The starting design is a 72-residue minibinder that lays its third helix across a DUF6933 domain-containing protein from Eggerthellaceae, with loops reaching the target on either side. All structures and binding changes here come from a computer model judging predicted interfaces, not from measurement.

Target: MEIGLTDGLRKFAKMKPLPAAAETGPFFCWDANRVDVGGRKLLIVSNASNRLCAVSRMKGSDWAKIEAIAPQLIADAMMTGGASYEDYLAYMGAAGGISLSKTHGKKPLGCLSEIGNFLLPGEIDMGETIQLRLMERLNSEWICHCPTRRDYGRPCEWLAEDLAERGLRR

Starting design: MSRYLRPGFTDEEAALLDALDRLERALRRKNGGKNILANFDKLSPEDAAFYRAIQDAKQAVKFQHYQRRKAE

Backbone model:
């Protein structure tokens, strides 16, 4: 799978330029950005096919470790979206390893402007890096738009469709 | 044309979402044109509550649209 970083996130994380996006299957494409909420900095990673989100509160040197954290972020995103651990393992087998790239398409994360009520400071767990409770709410409650979808939907429902369509859900 | 009509919102739903977008833009202008969420801790209690209400209302309209489309 391929995780596209916005130029702003890459520069903030002090990373070298990344290769152009090469993955074309939206289910295997994720895009990431930094979102600031008050004095907190969040890494948000979202799937291009189903808008499943991972949310991590990041500090200092954490930003250099995005690739190392990514396996757990993807696993937690999928499970908060209703996937089993077995579904995740099947996904990783089909997707291959994790690599970083430039973002996929135009405005790949434009939908993040619509999740402000999920990200309010009171919703952020200051004791945790990975924001599992916030992700549970976002992946099961957010009514969102996705460019690859015909209508508004929920990340958890689109995840189930993606898994079934590719024969990954048992 | 409203950006909400392309996804198949009703005229009433689209008009409401457009009005909520206008209110959010007005709230941003009142607070110096800065990103509201990034500066949320600097909002007055009234403006913070208003931002929350705008976002909740937008989700409620989208949820109603979603439910209507599921019933079709």
């Amino acid at each position: 799978m391929e995780i596209g970083l916005t130029d702003g996130l890459r520069k903030f994380a002090k990373m070298k330029p990344l290769p152009a996006a090469a993955e074309t299957g939206p289910f295997f494409c994720w895009d990431a950005n930094r979102v600031d909420v008050g004095g907190r900095k969040l890494l948000i990673v979202s799937n291009a096919s189903n808008r499943l989100c991972a949310v991590s509160r990041m500090k200092g040197s954490d930003w250099a470790k995005i690739e190392a954290i990514a396996p757990q972020l993807i696993a937690d995103a999928m499970m908060t979206g209703g996937a089993s651990y077995e579904d995740y393992l099947a996904y990783m087998g089909a997707a291959g390893g994790i690599s970083l790239s430039k973002t996929h398409g135009k405005k790949p994360l434009g939908c993040l402007s619509e999740i402000g009520n999920f990200l309010l400071p009171g919703e952020i767990d200051m004791g945790e890096t990975i924001q599992l409770r916030l992700m549970e709410r976002l992946n099961s409650e957010w009514i969102c738009h996705c460019p690859t979808r015909r209508d508004y939907g929920r990340p958890c429902e689109w995840l189930a469709e993606d898994l079934a369509e590719r024969g990954l859900r048992r | 044309m409203s950006r909400y009509l392309r996804p198949g919102f009703t005229d009433e739903e689209a008009a409401l979402l457009d009005a909520l977008d206008r209110l959010e833009r007005a709230l941003r202008r009142k607070n110096g044109g800065k990103n509201i969420l990034a500066n949320f801790d600097k909002l007055s209690p009234e403006d913070a509550a208003f931002y929350r209400a705008i976002q909740d209302a937008k989700q409620a309209v989208k949820f109603q649209h979603y439910q209507r489309r599921k019933a079709e």

Residues numbered above 100 are the target's; the rest are the binder's unless labelled otherwise. One end of helix 3 rests on L120, and the other meets I143, Y152 and the acidic D151 and E157. A binder loop hydrogen bonds to the backbone of target D36 and G38. Each design mutates the incumbent, the best design so far.

The variant with A38->K, R52->Q and R69->N behaves in the model as a severely compromised binder. It finds no reliable pose. A38 held the target's backbone, R52 lay against L120, and R69 paired with D151, a salt bridge that neutral asparagine cannot make.

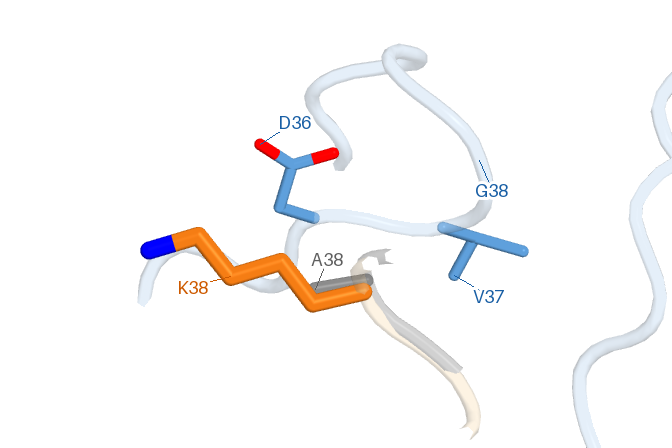
A38->K by target D36, V37 and G38, with the old side chain gray, the new orange and the target blue. Only one of the repeated predictions is pictured each time, with dashes for its possible hydrogen bonds; some don't hold up in repeat predictions, and the text doesn't count them.

For R52->L, D56->E and F63->Y, the call is weaker predicted binding. Leucine still touches L120 and tyrosine I143, but the longer glutamate loses D56's hydrogen bond to N117. F40 and Y51 also leave L120, which may add to the cost.

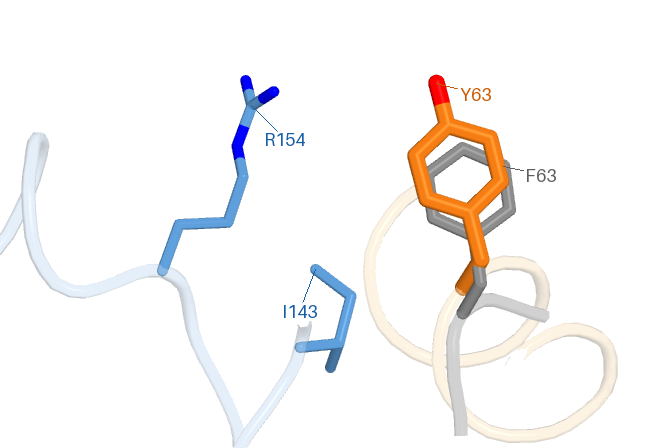
F63->Y near target I143 and R154.

The binder with H65->R and Y66->K is predicted to fall far short of the incumbent. Its placement is uncertain. H65 bonded to D151, while Y66 covered I143, G153 and R154 and bonded to E157. Positive charge near these acids sounds attractive, but flexible chains may replace rings poorly.

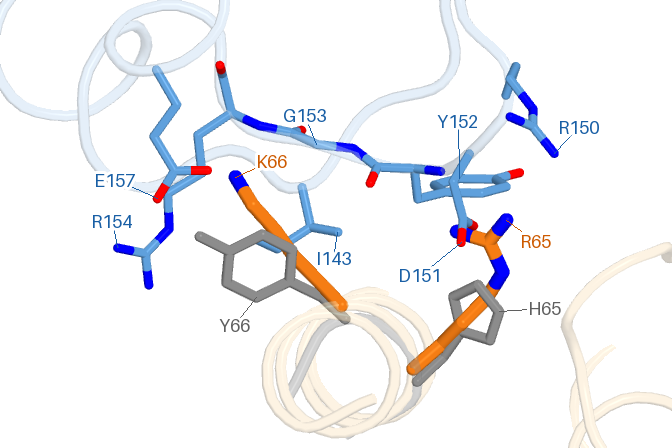
H65->R and Y66->K on the earlier pose, near target I143, D151 and E157.

Take F9->Y, Q55->S and D56->M: this design is expected to bind much worse. F9 touched Y152, and Q55 and D56 both met N117. Methionine cannot reproduce aspartate's hydrogen bond, but without a dependable pose the cause stays open.

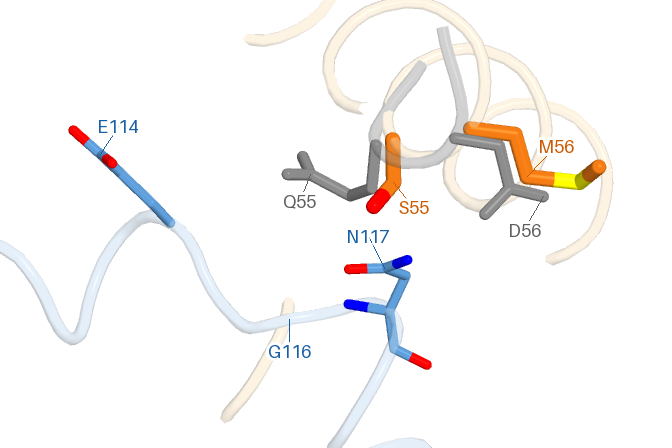
Q55->S and D56->M on the earlier pose, near target N117.

Try L37->V and Y51->R, and modelled binding drops. Valine moves from target V37 and L119 to G116 and N117, losing the backbone bond to target G38. Arginine trades tyrosine's packing on G116 and L120 for backbone bonds to N117 and L119. These apparently do not repay the lost packing and loop bonds.

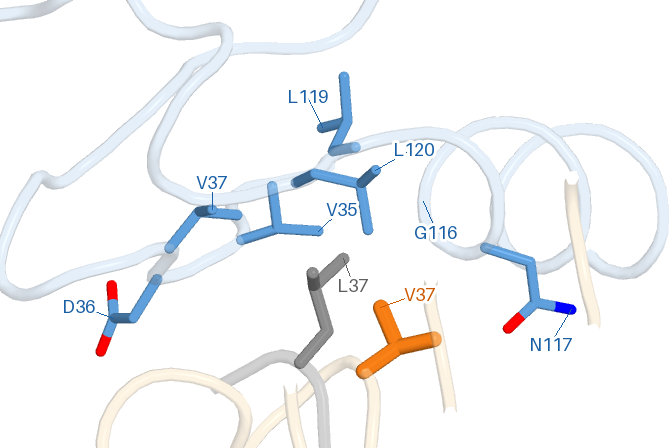
L37->V near target V37, G116, N117 and L119.

It seems from the model that F40->Y with Y66->N is very unfavorable to binding. No convincing pose emerges. F40 lay against L120 and P121, and small asparagine probably cannot span the surface Y66 covered.

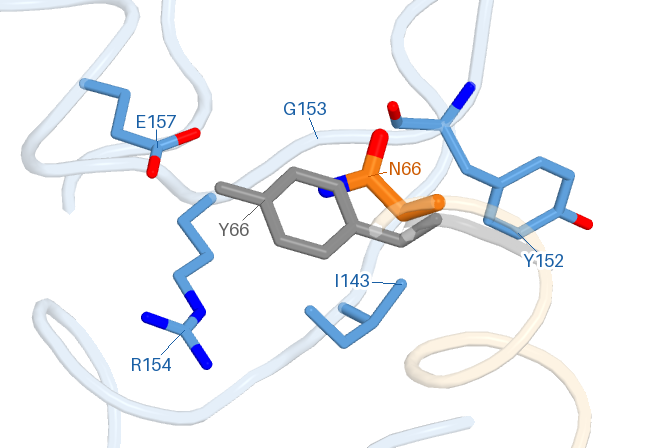
Y66->N on the earlier pose, near target I143, R154 and E157.

The variant with F9->L, L37->Y and D41->E is modelled as a much poorer binder. Leucine keeps Y152, glutamate keeps target G38, and tyrosine spreads over target V35, V37, G116 and N117. Yet positions 37 and 38 lose their backbone hydrogen bonds, suggesting that the bulkier ring may displace the loop.

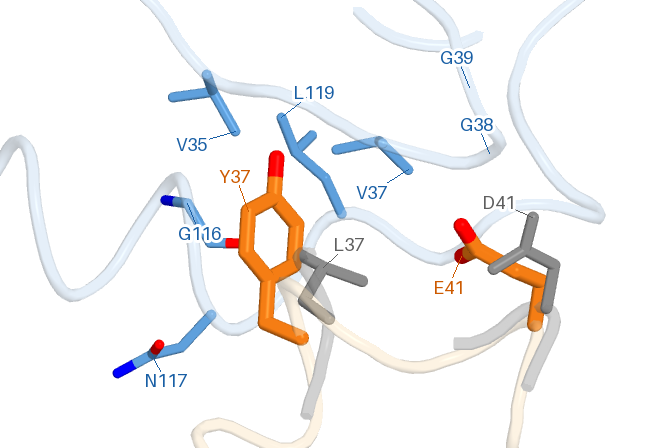
L37->Y and D41->E near target V35, V37, G38 and N117.

With F9->Y, L37->M and F63->Q, predicted binding is greatly weakened. The original side chains made nonpolar contacts with Y152, target V37 and I143 respectively. The new design cannot be placed with confidence, so we cannot tell which mutation matters.

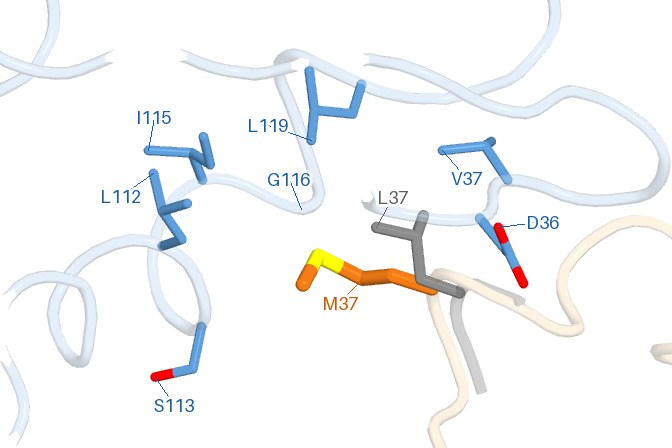
L37->M on the earlier pose, near target V37 and L119.

The binder with Q59->V and Y66->Q badly underperforms the incumbent in the prediction, and has no settled pose. Valine cannot make Q59's side-chain bond to the I143 backbone, and glutamine lacks Y66's flat face. Every replacement of Y66 so far has fared badly, though always alongside another mutation.

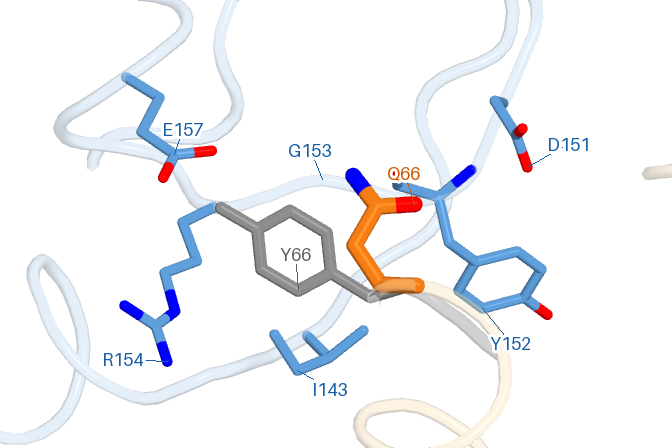
Y66->Q on the earlier pose, near target I143, R154 and E157.

Now consider Y51->N and R52->Q: predicted binding is much worse. Both original residues leaned on L120, whereas the shorter replacements only graze P121 and E123. F40 leaves L120 too, so uncovering this hydrophobic side chain is a plausible cause.

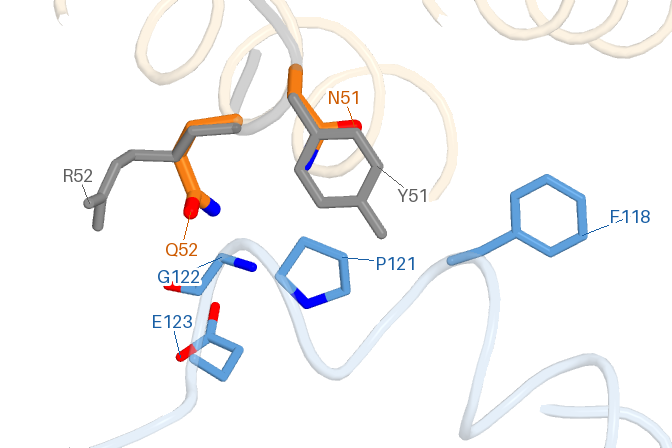
Y51->N and R52->Q near target P121 and E123, with the old binder laid onto the new pose.

Introduce R52->Y, K62->H and R69->E, and binding falls steeply, per the model. No clear pose remains. K62 and R69 formed salt bridges with E114 and D151; histidine is mostly neutral, and glutamate would be expected to repel D151.

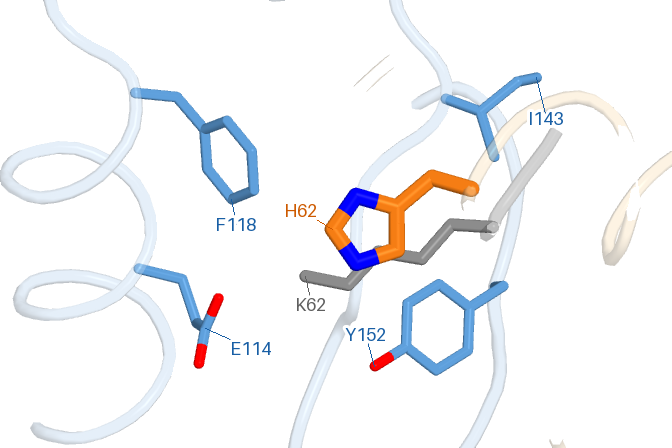
K62->H near target E114, I143 and Y152.

R52->V with Q59->M appears highly unfavorable to predicted binding. The model cannot dock it convincingly. Valine has less reach toward L120 than arginine, and methionine lacks the amide that suited the I143 backbone.

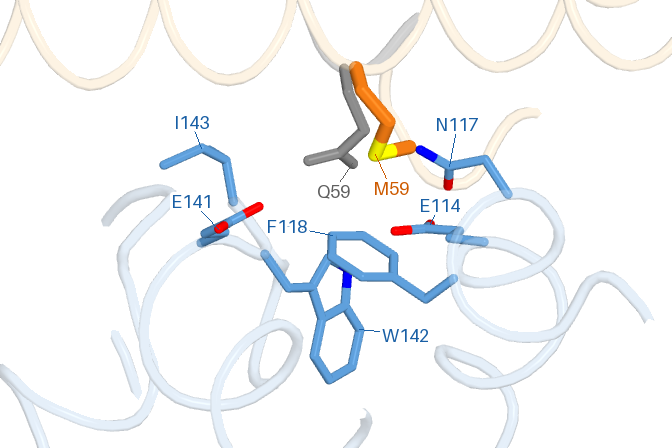
Q59->M on the earlier pose, near target F118 and I143.

The variant with P7->H and I36->K behaves in the model as an improved binder and becomes the incumbent. Histidine keeps proline's contact with Y152 and adds H145, while position 36 makes no lasting contact before or after. The pose shifts: Y4 reaches Y152, R28 bonds to N117, and D41 bonds to target G38, while L37 gives up its old contacts. Fuller packing around Y152 may explain the gain.

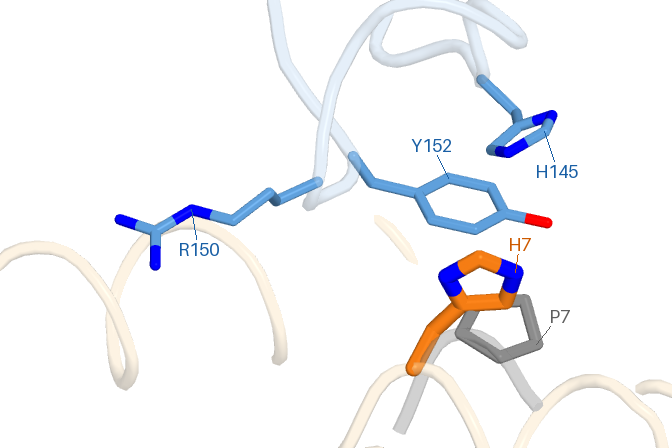
P7->H near target H145, R150 and Y152.

For H7->P and K62->R, the prediction is sharply weakened binding. Arginine keeps I143 and Y152 and gains a salt bridge to E114, which lysine lacks in the incumbent. Proline, however, merely brushes D151, and Y4 leaves Y152. This supports a role for H7, without isolating it.

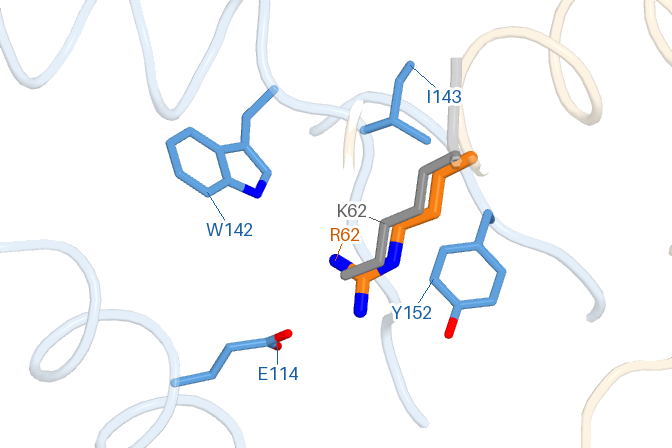
K62->R near target E114, I143 and Y152.

The binder with F40->K, F63->E and K70->R is predicted to outbind the incumbent, and replaces it. K40 gives up L120 but keeps P121, touches target V37, and bonds to the backbone of G116 and L119, whose carbonyls suit its amino group. E63 exchanges packing on I143 for a salt bridge with R154. R70 loses the E157 pairing and sits near the like-charged R154, so the other two mutations are the likelier contributors.

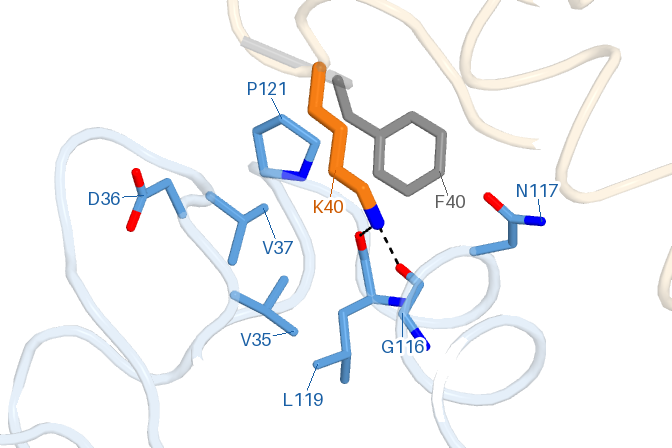
F40->K near target V37, G116, L119 and P121.

Take R52->E and R69->M: the design is expected to bind worse. In the incumbent, R52 bonds to the F118 backbone and pairs with E123, despite nearby R137. Glutamate keeps the L120 contact but faces E123 with a like charge. Methionine abandons the salt bridge to D151, and H65 loses its bond there too. Both acids seem to favor a positive partner.

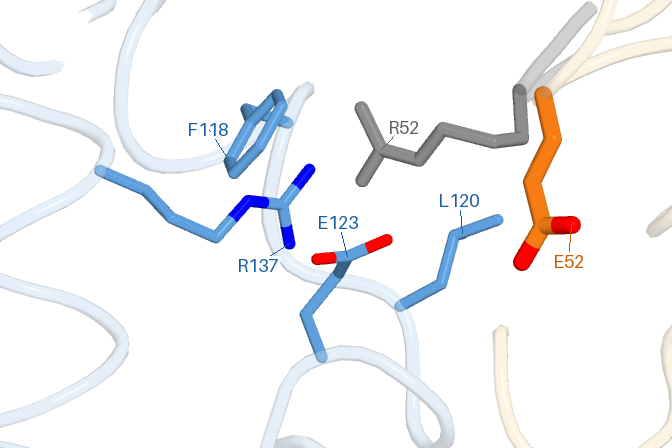
R52->E near target F118, L120, E123 and R137.

Try R3->E and Q55->L, and modelled binding rises, giving a new incumbent. Neither old residue holds a steady contact by this stage. E3 makes none either, and L55 only skims N117 and F118, so the contacts do not explain the gain.

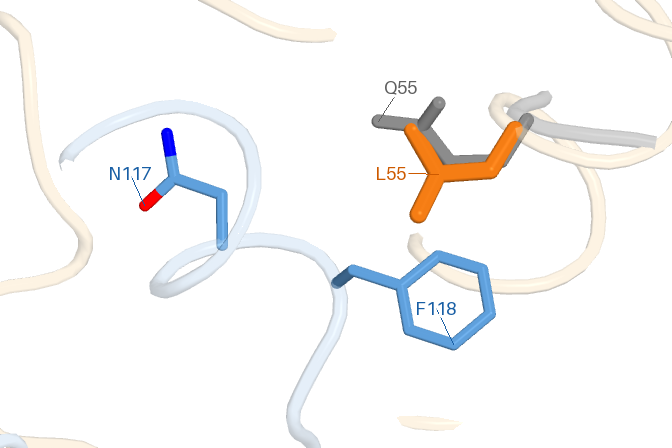
Q55->L near target N117 and F118.

It seems that L43->H with R70->E is unfavorable to predicted binding. Histidine loses a faint contact with L120 and P121. R70 pairs with E157 in the current incumbent, and glutamate forfeits that salt bridge. The pose shifts, bringing K34 to the target but breaking the backbone bonds from N35 and L37 to N117.

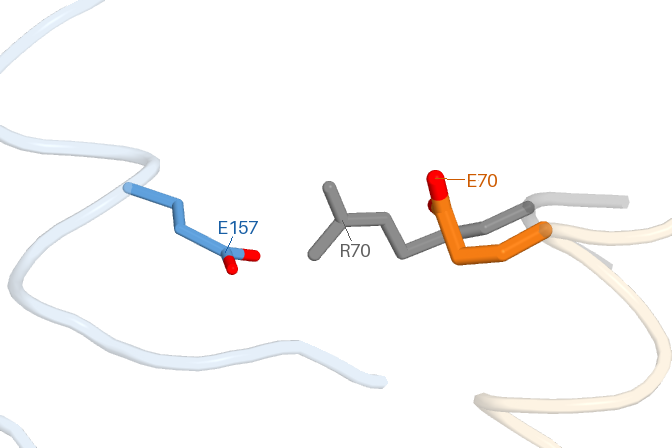
R70->E near target E157.

The best design overall carries R3->E, P7->H, I36->K, F40->K, Q55->L, F63->E and K70->R. It is predicted to bind far better than the start, with a confidently modelled interface.

Best design: MSEYLRHGFTDEEAALLDALDRLERALRRKNGGKNKLANKDKLSPEDAAFYRAILDAKQAVKEQHYQRRRAE

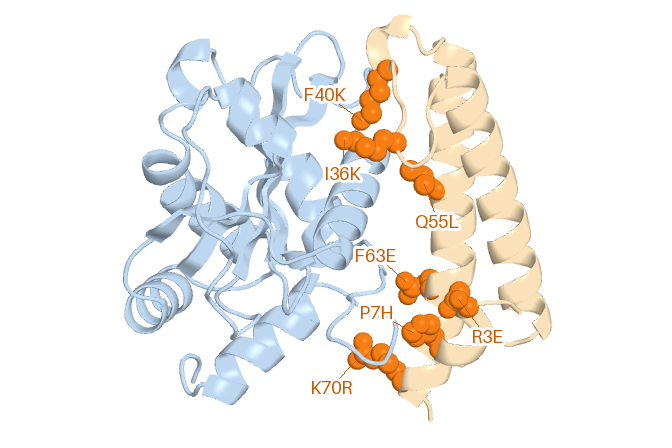
The final complex, with the target pale blue, the binder pale orange and mutated side chains as orange spheres.

What does this target want? Since mutations always came in groups, each preference is an inference. The predictions favor rings around Y152, supplied by Y4, H7 and F9, and a tyrosine at 66 that covers I143 and bonds to E157. Q59 and K62 also rest on I143, while L120 is best covered by large side chains such as Y51 and R52. The central loop favors hydrogen bonding: K40 to the backbone of G116 and L119, D41 to target G38 and G39, and the backbone of N35 and L37 to N117.

The predictions also favor matched charges, with arginines at 52, 69 and 70 facing E123, D151 and E157, and glutamate at 63 facing R154. They argue against acids at those arginine positions, against shrinking Y51 or Y66, and against gaining side-chain contacts at the expense of the loop's hydrogen bonds.